Q: The target is an ANR family transcriptional regulator from Sodalis.

Target sequence: MNRSLYAHIADSAAQCERHGHFDEAESLWRQASEQAVQQENRDWTALRARVCEARRRFLAACPARVKNGGVA

Starting minibinder: PSIPEKMAMLARVLNRIISMLDSEEARESEEGIATIASLPTIADAMFDDIQRDIDEKQRKMRAELEANGLSVAKLY

The predicted pose of the binder on its target:
């Protein structure tokens, strides 16, 4: 179902995102972007994928941050 | 600011996060570490604000499409 496909994929992406599965969430947000009819939905889901990528990279790239416990 | 403007601002924050994560100098300084640690929180707040705007706009567009006898399938 085309219109429910976008909503289904986006819901799955959000679930993965909540559980910290950022690689899966990124892939699903990109798929939702491909199904979107509205340009704002395409742009937004692409940004959500980028947020997931940044979250994953932040955790992986900052061993010093782990040492500091995320002190601002 | 409009939804596209807010999305552009979020994209700039994300670009800065990624750039600073790649920077050895930023990761070595206490100021750099503090900025890197704070940017995800700022991005999350911007994300939530944009999501609220998108949800409201989608509700308004649905009402408009129905009032004009048009299919709501275009909302997606």
């Amino acid at each position: 179902m085309n219109r429910s496909l976008y909503a289904h994929i986006a819901d799955s992406a959000a679930q993965c995102e909540r559980h910290g599965h950022f690689d899966e969430a990124e892939s699903l947000w990109r798929q939702a972007s491909e199904q979107a009819v509205q340009q704002e939905n395409r742009d937004w889901t692409a940004l959500r994928a980028r947020v997931c990528e940044a979250r994953r990279r932040f955790l992986a790239a900052c061993p010093a941050r782990v040492k500091n416990g995320g002190v601002a | 600011p409009s939804i596209p403007e807010k999305m552009a601002m979020l994209a700039r924050v994300l670009n800065r996060i990624i750039s600073m994560l790649d920077s050895e100098e930023a990761r070595e300084s206490e100021e750099g570490i503090a900025t890197i640690a704070s940017l995800p929180t700022i991005a999350d707040a911007m994300f939530d604000d944009i999501q609220r705007d998108i949800d409201e706009k989608q509700r308004k567009m649905r009402a408009e499409l129905e009032a004009n006898g048009l299919s709501v399938a275009k909302l997606y």

All structures here are computed, and every effect on binding is a prediction rather than a measurement.

What does K57Y, in the binder's third helix, do?

A: Predicted affinity decreases. K57 forms a salt bridge with target E40, whereas tyrosine finds no lasting partner. Losing that charge pair is the likely cost, and the starting design remains our reference.

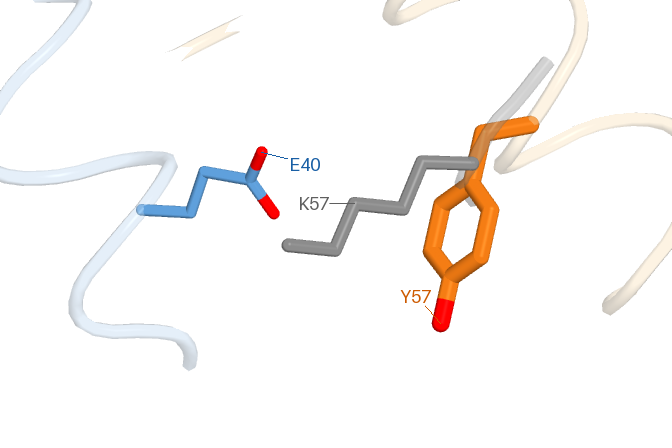
K57Y beside target E40, with the old side chain in gray, the new one in orange and target residues in blue. These views use one predicted model apiece and draw its polar contacts as dashes; only those that persist from model to model count as bonds in the text.

Q: What about I33V, earlier in the same helix?

A: Predicted affinity is about the same. Valine rests against target F58 and R65, where isoleucine has no consistent contact. Elsewhere, binder D44 and F47 gain contacts while Q51 and L75 lose hydrogen bonds, so the changes may cancel. The reference stays.

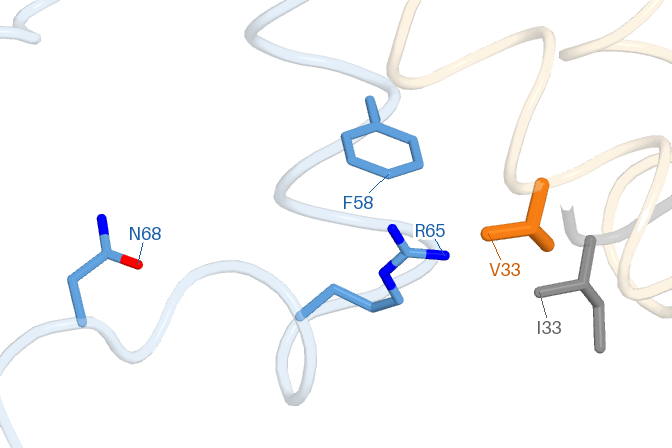
I33V with target F58, R65 and N68.

Q: How does I3G/L10S, in the first helix, fare?

A: It lowers predicted affinity and is dropped. Binder I3 lies against target E40, and binder L10 against target L47, but the smaller replacements hardly reach either. Lost packing is a plausible cause, though neither mutation can be blamed individually.

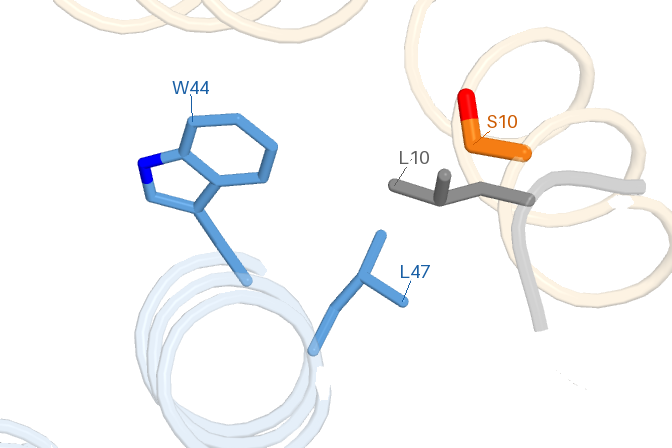
L10S near target W44 and L47.

Q: And Y76F, at the end of the binder's tail?

A: There is no appreciable change in predicted affinity, so tyrosine stays. It sits against target Y6, and its backbone hydrogen-bonds to target V37, Q38 and N41. Phenylalanine only grazes Y6 and N41, which suggests that these tail contacts contribute little.

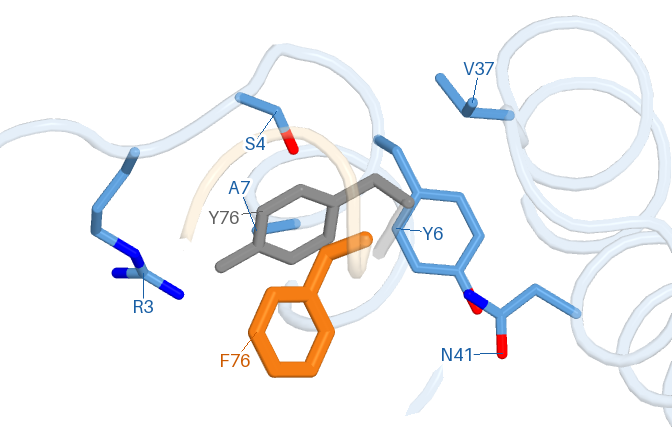
Y76F among target R3, S4, Y6, A7, V37 and N41.

Q: What happens with I3E/N15Y in the first helix?

A: Predicted affinity holds level, and neither mutation is kept. Binder N15 hydrogen-bonds to target R50; tyrosine instead bonds to that residue's backbone and to target E53, while lying against R50 and A54. At binder position 3, glutamate gives up the packing with target E40 and just brushes W44. The binder also shifts, gaining contacts through P4 and M7 but losing others, including its D22 salt bridge to target R57.

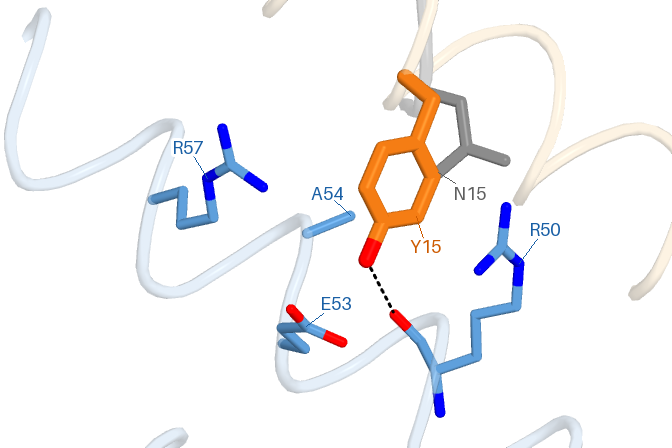
N15Y with target R50, E53, A54 and R57, the old binder overlaid on the new pose.

Q: What does P40L do in the third helix?

A: Predicted affinity increases, and this mutant becomes the reference. Proline makes no stable contact, while leucine packs against target R55 and F58. Binder I18 also settles against target E53 and A54, and binder I33 against F58. Leucine probably helps by covering the aromatic ring and the arginine's nonpolar stem, and replacing proline may also steady the helix.

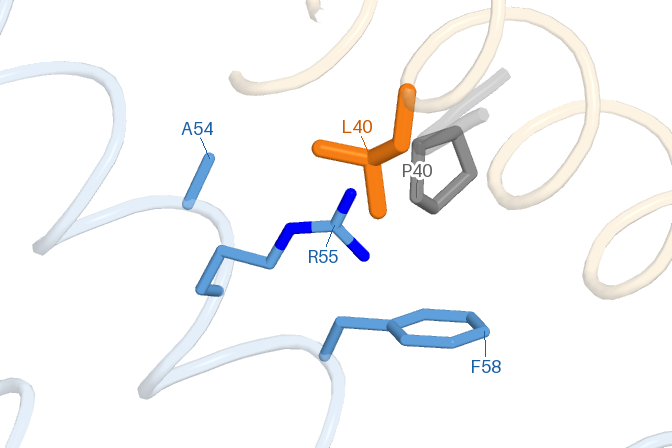
P40L beside target A54, R55 and F58.

Q: How about Q58H/K74S, in the third helix and the tail?

A: The pair leaves predicted affinity essentially unchanged and is not kept. Histidine loses only a glancing contact with target N41. Binder position 74 bonds to target Q38 through its backbone, which serine does just as lysine does.

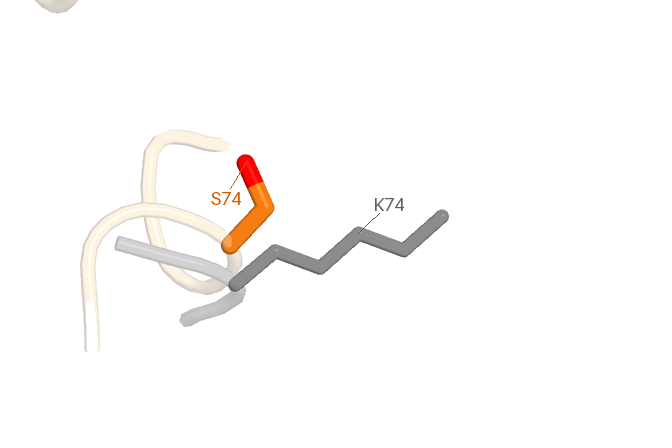
K74S, with no target residue close enough to draw.

Q: Does A11Q, in the first helix, make a difference?

A: Not noticeably to predicted affinity. Alanine scarcely reaches target L47 and R50, and the longer glutamine does pack against L47. That extra contact seems to be worth little, and the reference keeps alanine.

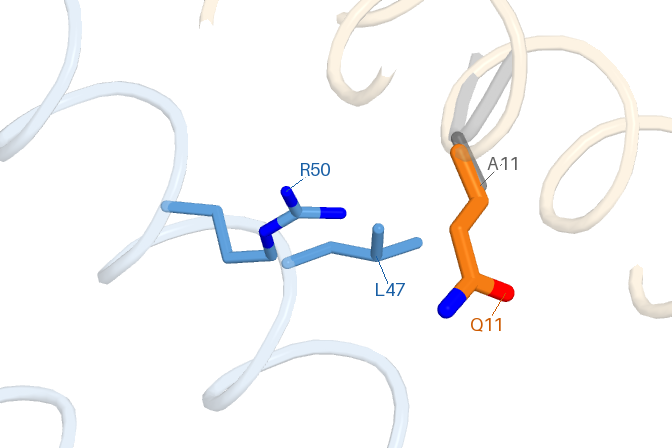
A11Q near target L47 and R50.

Q: What is the effect of L21P/E30K, in the first and third helices?

A: A decrease in predicted affinity, so both are discarded. Binder L21 nestles against target A54, R57 and F58, and proline loses all of this. Binder I33 also comes away from target F58 and C62. Position 30 has no persistent contact with either charge, so the helix-disrupting proline is the likelier cause, although this mutant does not isolate it.

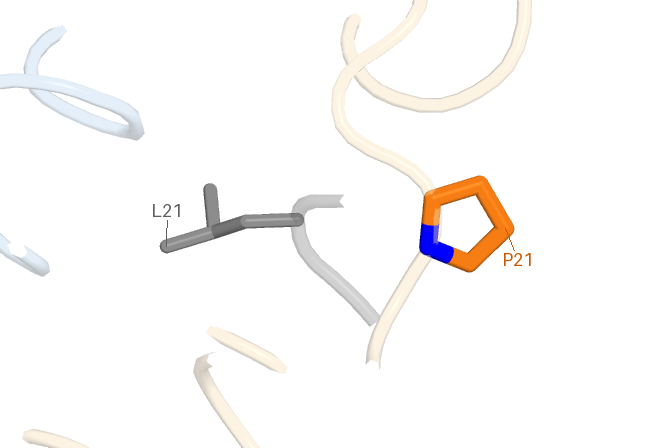
L21P, with the old binder overlaid on the new pose and no target residue near enough to draw.

Q: And I18E/I33S, in those same two helices?

A: Predicted affinity increases greatly, making this the new reference. Binder position 18 trades packing against target E53 and A54 for a salt bridge with R50. At position 33, serine lets go of target F58, stays against C62 and adds a hydrogen bond to R65. Binder L14 also gains target L47, while binder Q51 loses its hydrogen bond to W44. Both new side chains give a target arginine a polar partner, which may explain the gain, but their shares cannot be separated.

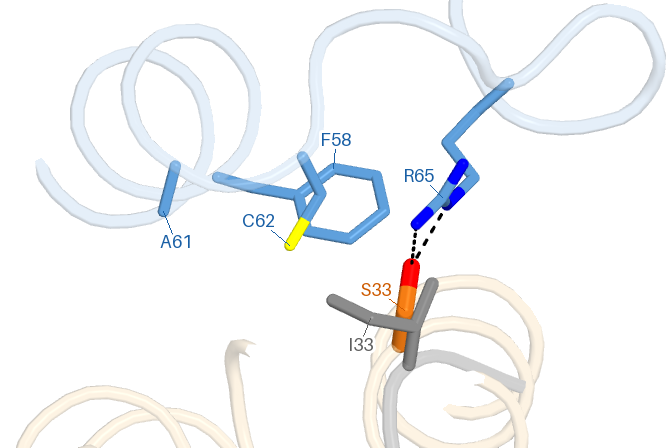
I33S with target F58, A61, C62 and R65.

Q: What about P4H, near the start of the first helix?

A: Predicted affinity stays where it is, as does the reference. Proline only skims target E40 and histidine makes no lasting contact, so this position appears peripheral.

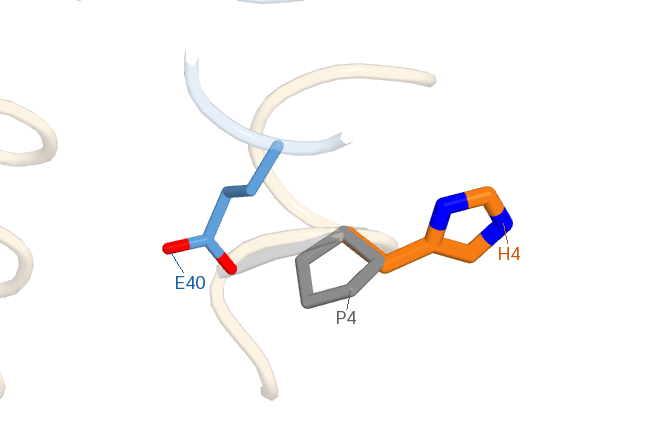
P4H near target E40.

Q: How does L14F/R62M, in the first and third helices, compare?

A: Predicted affinity decreases sharply, and the mutant is rejected. Binder L14 fits against target L47, R50 and V51, while phenylalanine keeps only R50 and V51. Binder Y76 also loses target S4. Neither residue at position 62 engages the target. The ring may fit poorly where leucine sits, but these modest contact changes do not explain so large a drop, and R62M cannot be excluded.

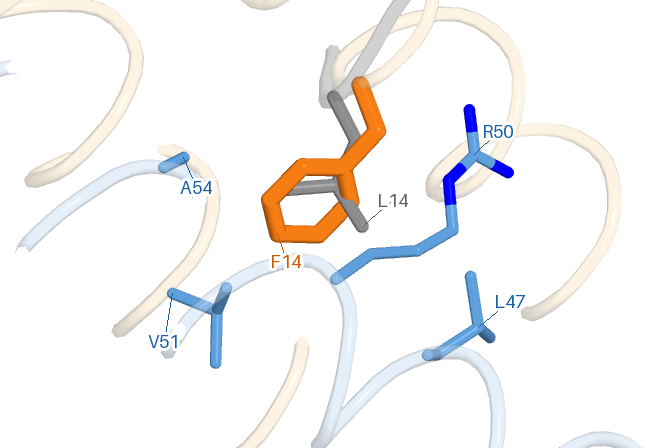
L14F among target L47, R50, V51 and A54.

Q: What does reversing a charge with E18R do?

A: It decreases predicted affinity, so glutamate stays. The salt bridge to target R50 gives way to two positive charges close together. Arginine does pair with target E53, but apparently not well enough to compensate, which supports the value of an acid facing R50.

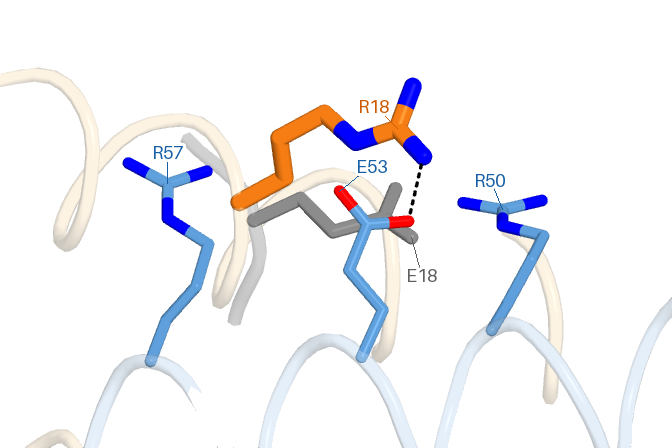
E18R beside target R50, E53 and R57.

Q: Back at the tail, what about Y76Q?

A: Predicted affinity is much the same. Glutamine loses tyrosine's packing with target S4, Y6 and A7 along with its backbone hydrogen bonds, and binder K74 and L75 lose their bonds too. The reference is unchanged, but the tail's contacts look dispensable.

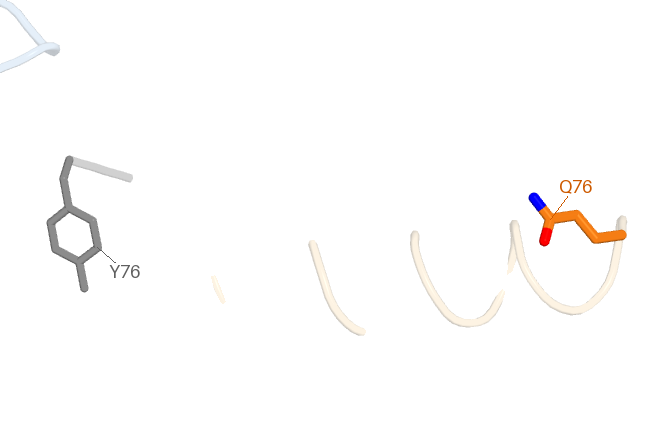
Y76Q, with the old binder overlaid on the new pose and no target residue within drawing range.

Q: And S33T/Y76N, in the third helix and the tail?

A: This has no clear effect on predicted affinity and is not adopted. Threonine keeps target C62 and exchanges the hydrogen bond to R65 for packing against F58, so that bond may not be essential. Asparagine retains target Y6 and the backbone bonds of position 76, but loses target S4 and A7.

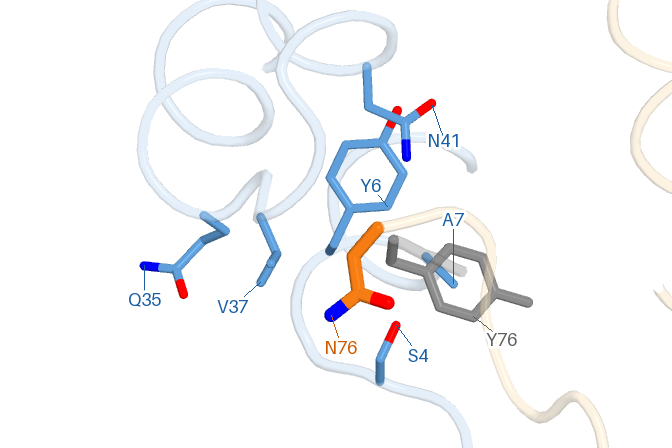
Y76N among target S4, Y6, A7, Q35, V37 and N41.

Q: What comes of D44W/F47A, in the middle of the third helix?

A: Predicted affinity comes out about even, and the reference stands. Binder F47 packs against target W44, L47, R48 and V51, nearly all of which alanine gives up. The new tryptophan replaces a salt bridge to target R55 with packing against target E17, F22, V51 and R55. Binder L10 also picks up target W44, L47 and V51, so new packing may offset the losses.

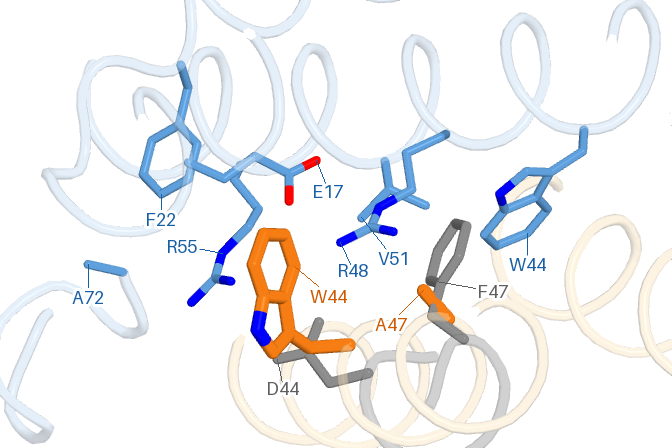
D44W/F47A with target E17, F22, W44, R48, V51, R55 and A72.

Q: What about D44E on its own?

A: Predicted affinity goes down, so aspartate stays. Both acids form the salt bridge with target R55. Binder L14 loses target L47, while binder E30 and Q51 gain polar contacts. These changes do not clearly explain the decrease.

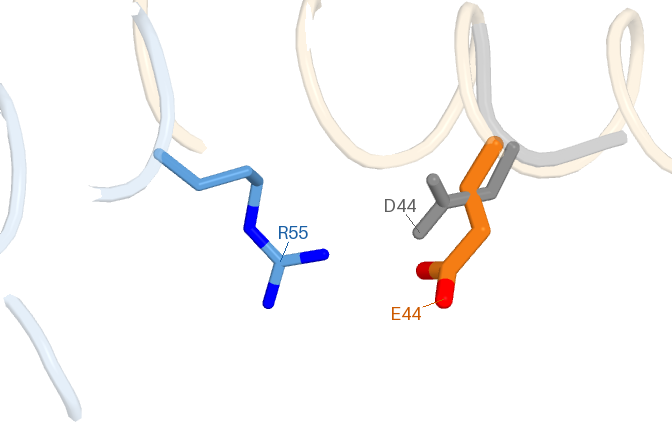
D44E beside target R55.

Q: How does I50R, further along that helix, fare?

A: It brings a decrease in predicted affinity and is set aside. Arginine still lies against target W44, as isoleucine does, and adds a salt bridge to target E40. Binder I3 loses its contact with E40, while binder L10 gains target L47. A compact nonpolar side chain may suit the tryptophan's surroundings better than a long, charged one.

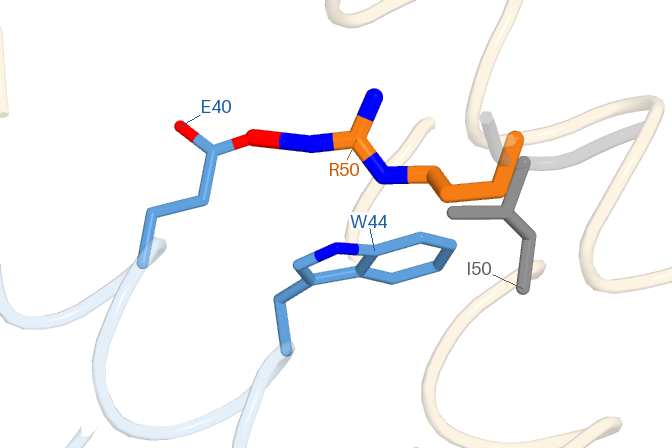
I50R with target E40 and W44.

Q: And L21V/F47W, in the first and third helices?

A: Predicted affinity decreases, and neither is kept. Valine holds on to target R57 but loses leucine's packing with A54 and F58 and the backbone hydrogen bond to R57. Tryptophan keeps target W44 and R48, reaches W29 and bonds to the backbone of W44, yet gives up target L47 and V51. Either loss of nonpolar contact could be responsible.

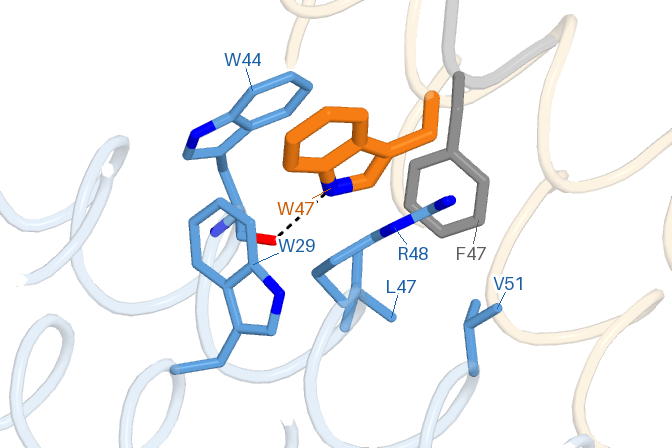
F47W among target W29, W44, L47, R48 and V51.

Q: Which design ranks highest overall?

A: The one carrying I18E/I33S/P40L. Its predicted affinity is far above that of the start, and its interface is modelled with confidence.

Final sequence: PSIPEKMAMLARVLNRIESMLDSEEARESEEGSATIASLLTIADAMFDDIQRDIDEKQRKMRAELEANGLSVAKLY

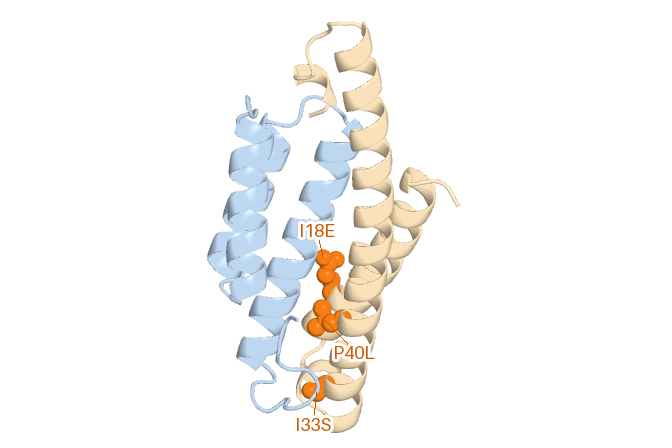
The whole final complex, with the target in pale blue, the binder in pale orange and side chains that differ from the start as orange spheres.

Q: What does this target want from a binder?

A: The predictions favor nonpolar packing along the target helix that runs from W44 through F58. Binder M7, F47, I50 and I54 gather around target W44, binder L14 covers target L47 and V51, and binder L21, I36 and L40 meet target F58. Medium-sized aliphatic side chains appear to suit binder positions 14, 21, 40 and 50, although the evidence for 14 and 21 comes from double mutants.

Around that strip, they favor complementary charges, most clearly binder E18 facing target R50 and binder K57 facing target E40. Aspartate is preferred to glutamate at binder position 44, opposite target R55, and a small polar residue fits at 33. The tail tolerates varied side chains.

The predictions argue against arginine at binder positions 18 and 50 and against losing the charge at 57. More tentatively, they disfavor shrinking positions 3 and 10 together, an aromatic ring at 14, and proline or valine at 21.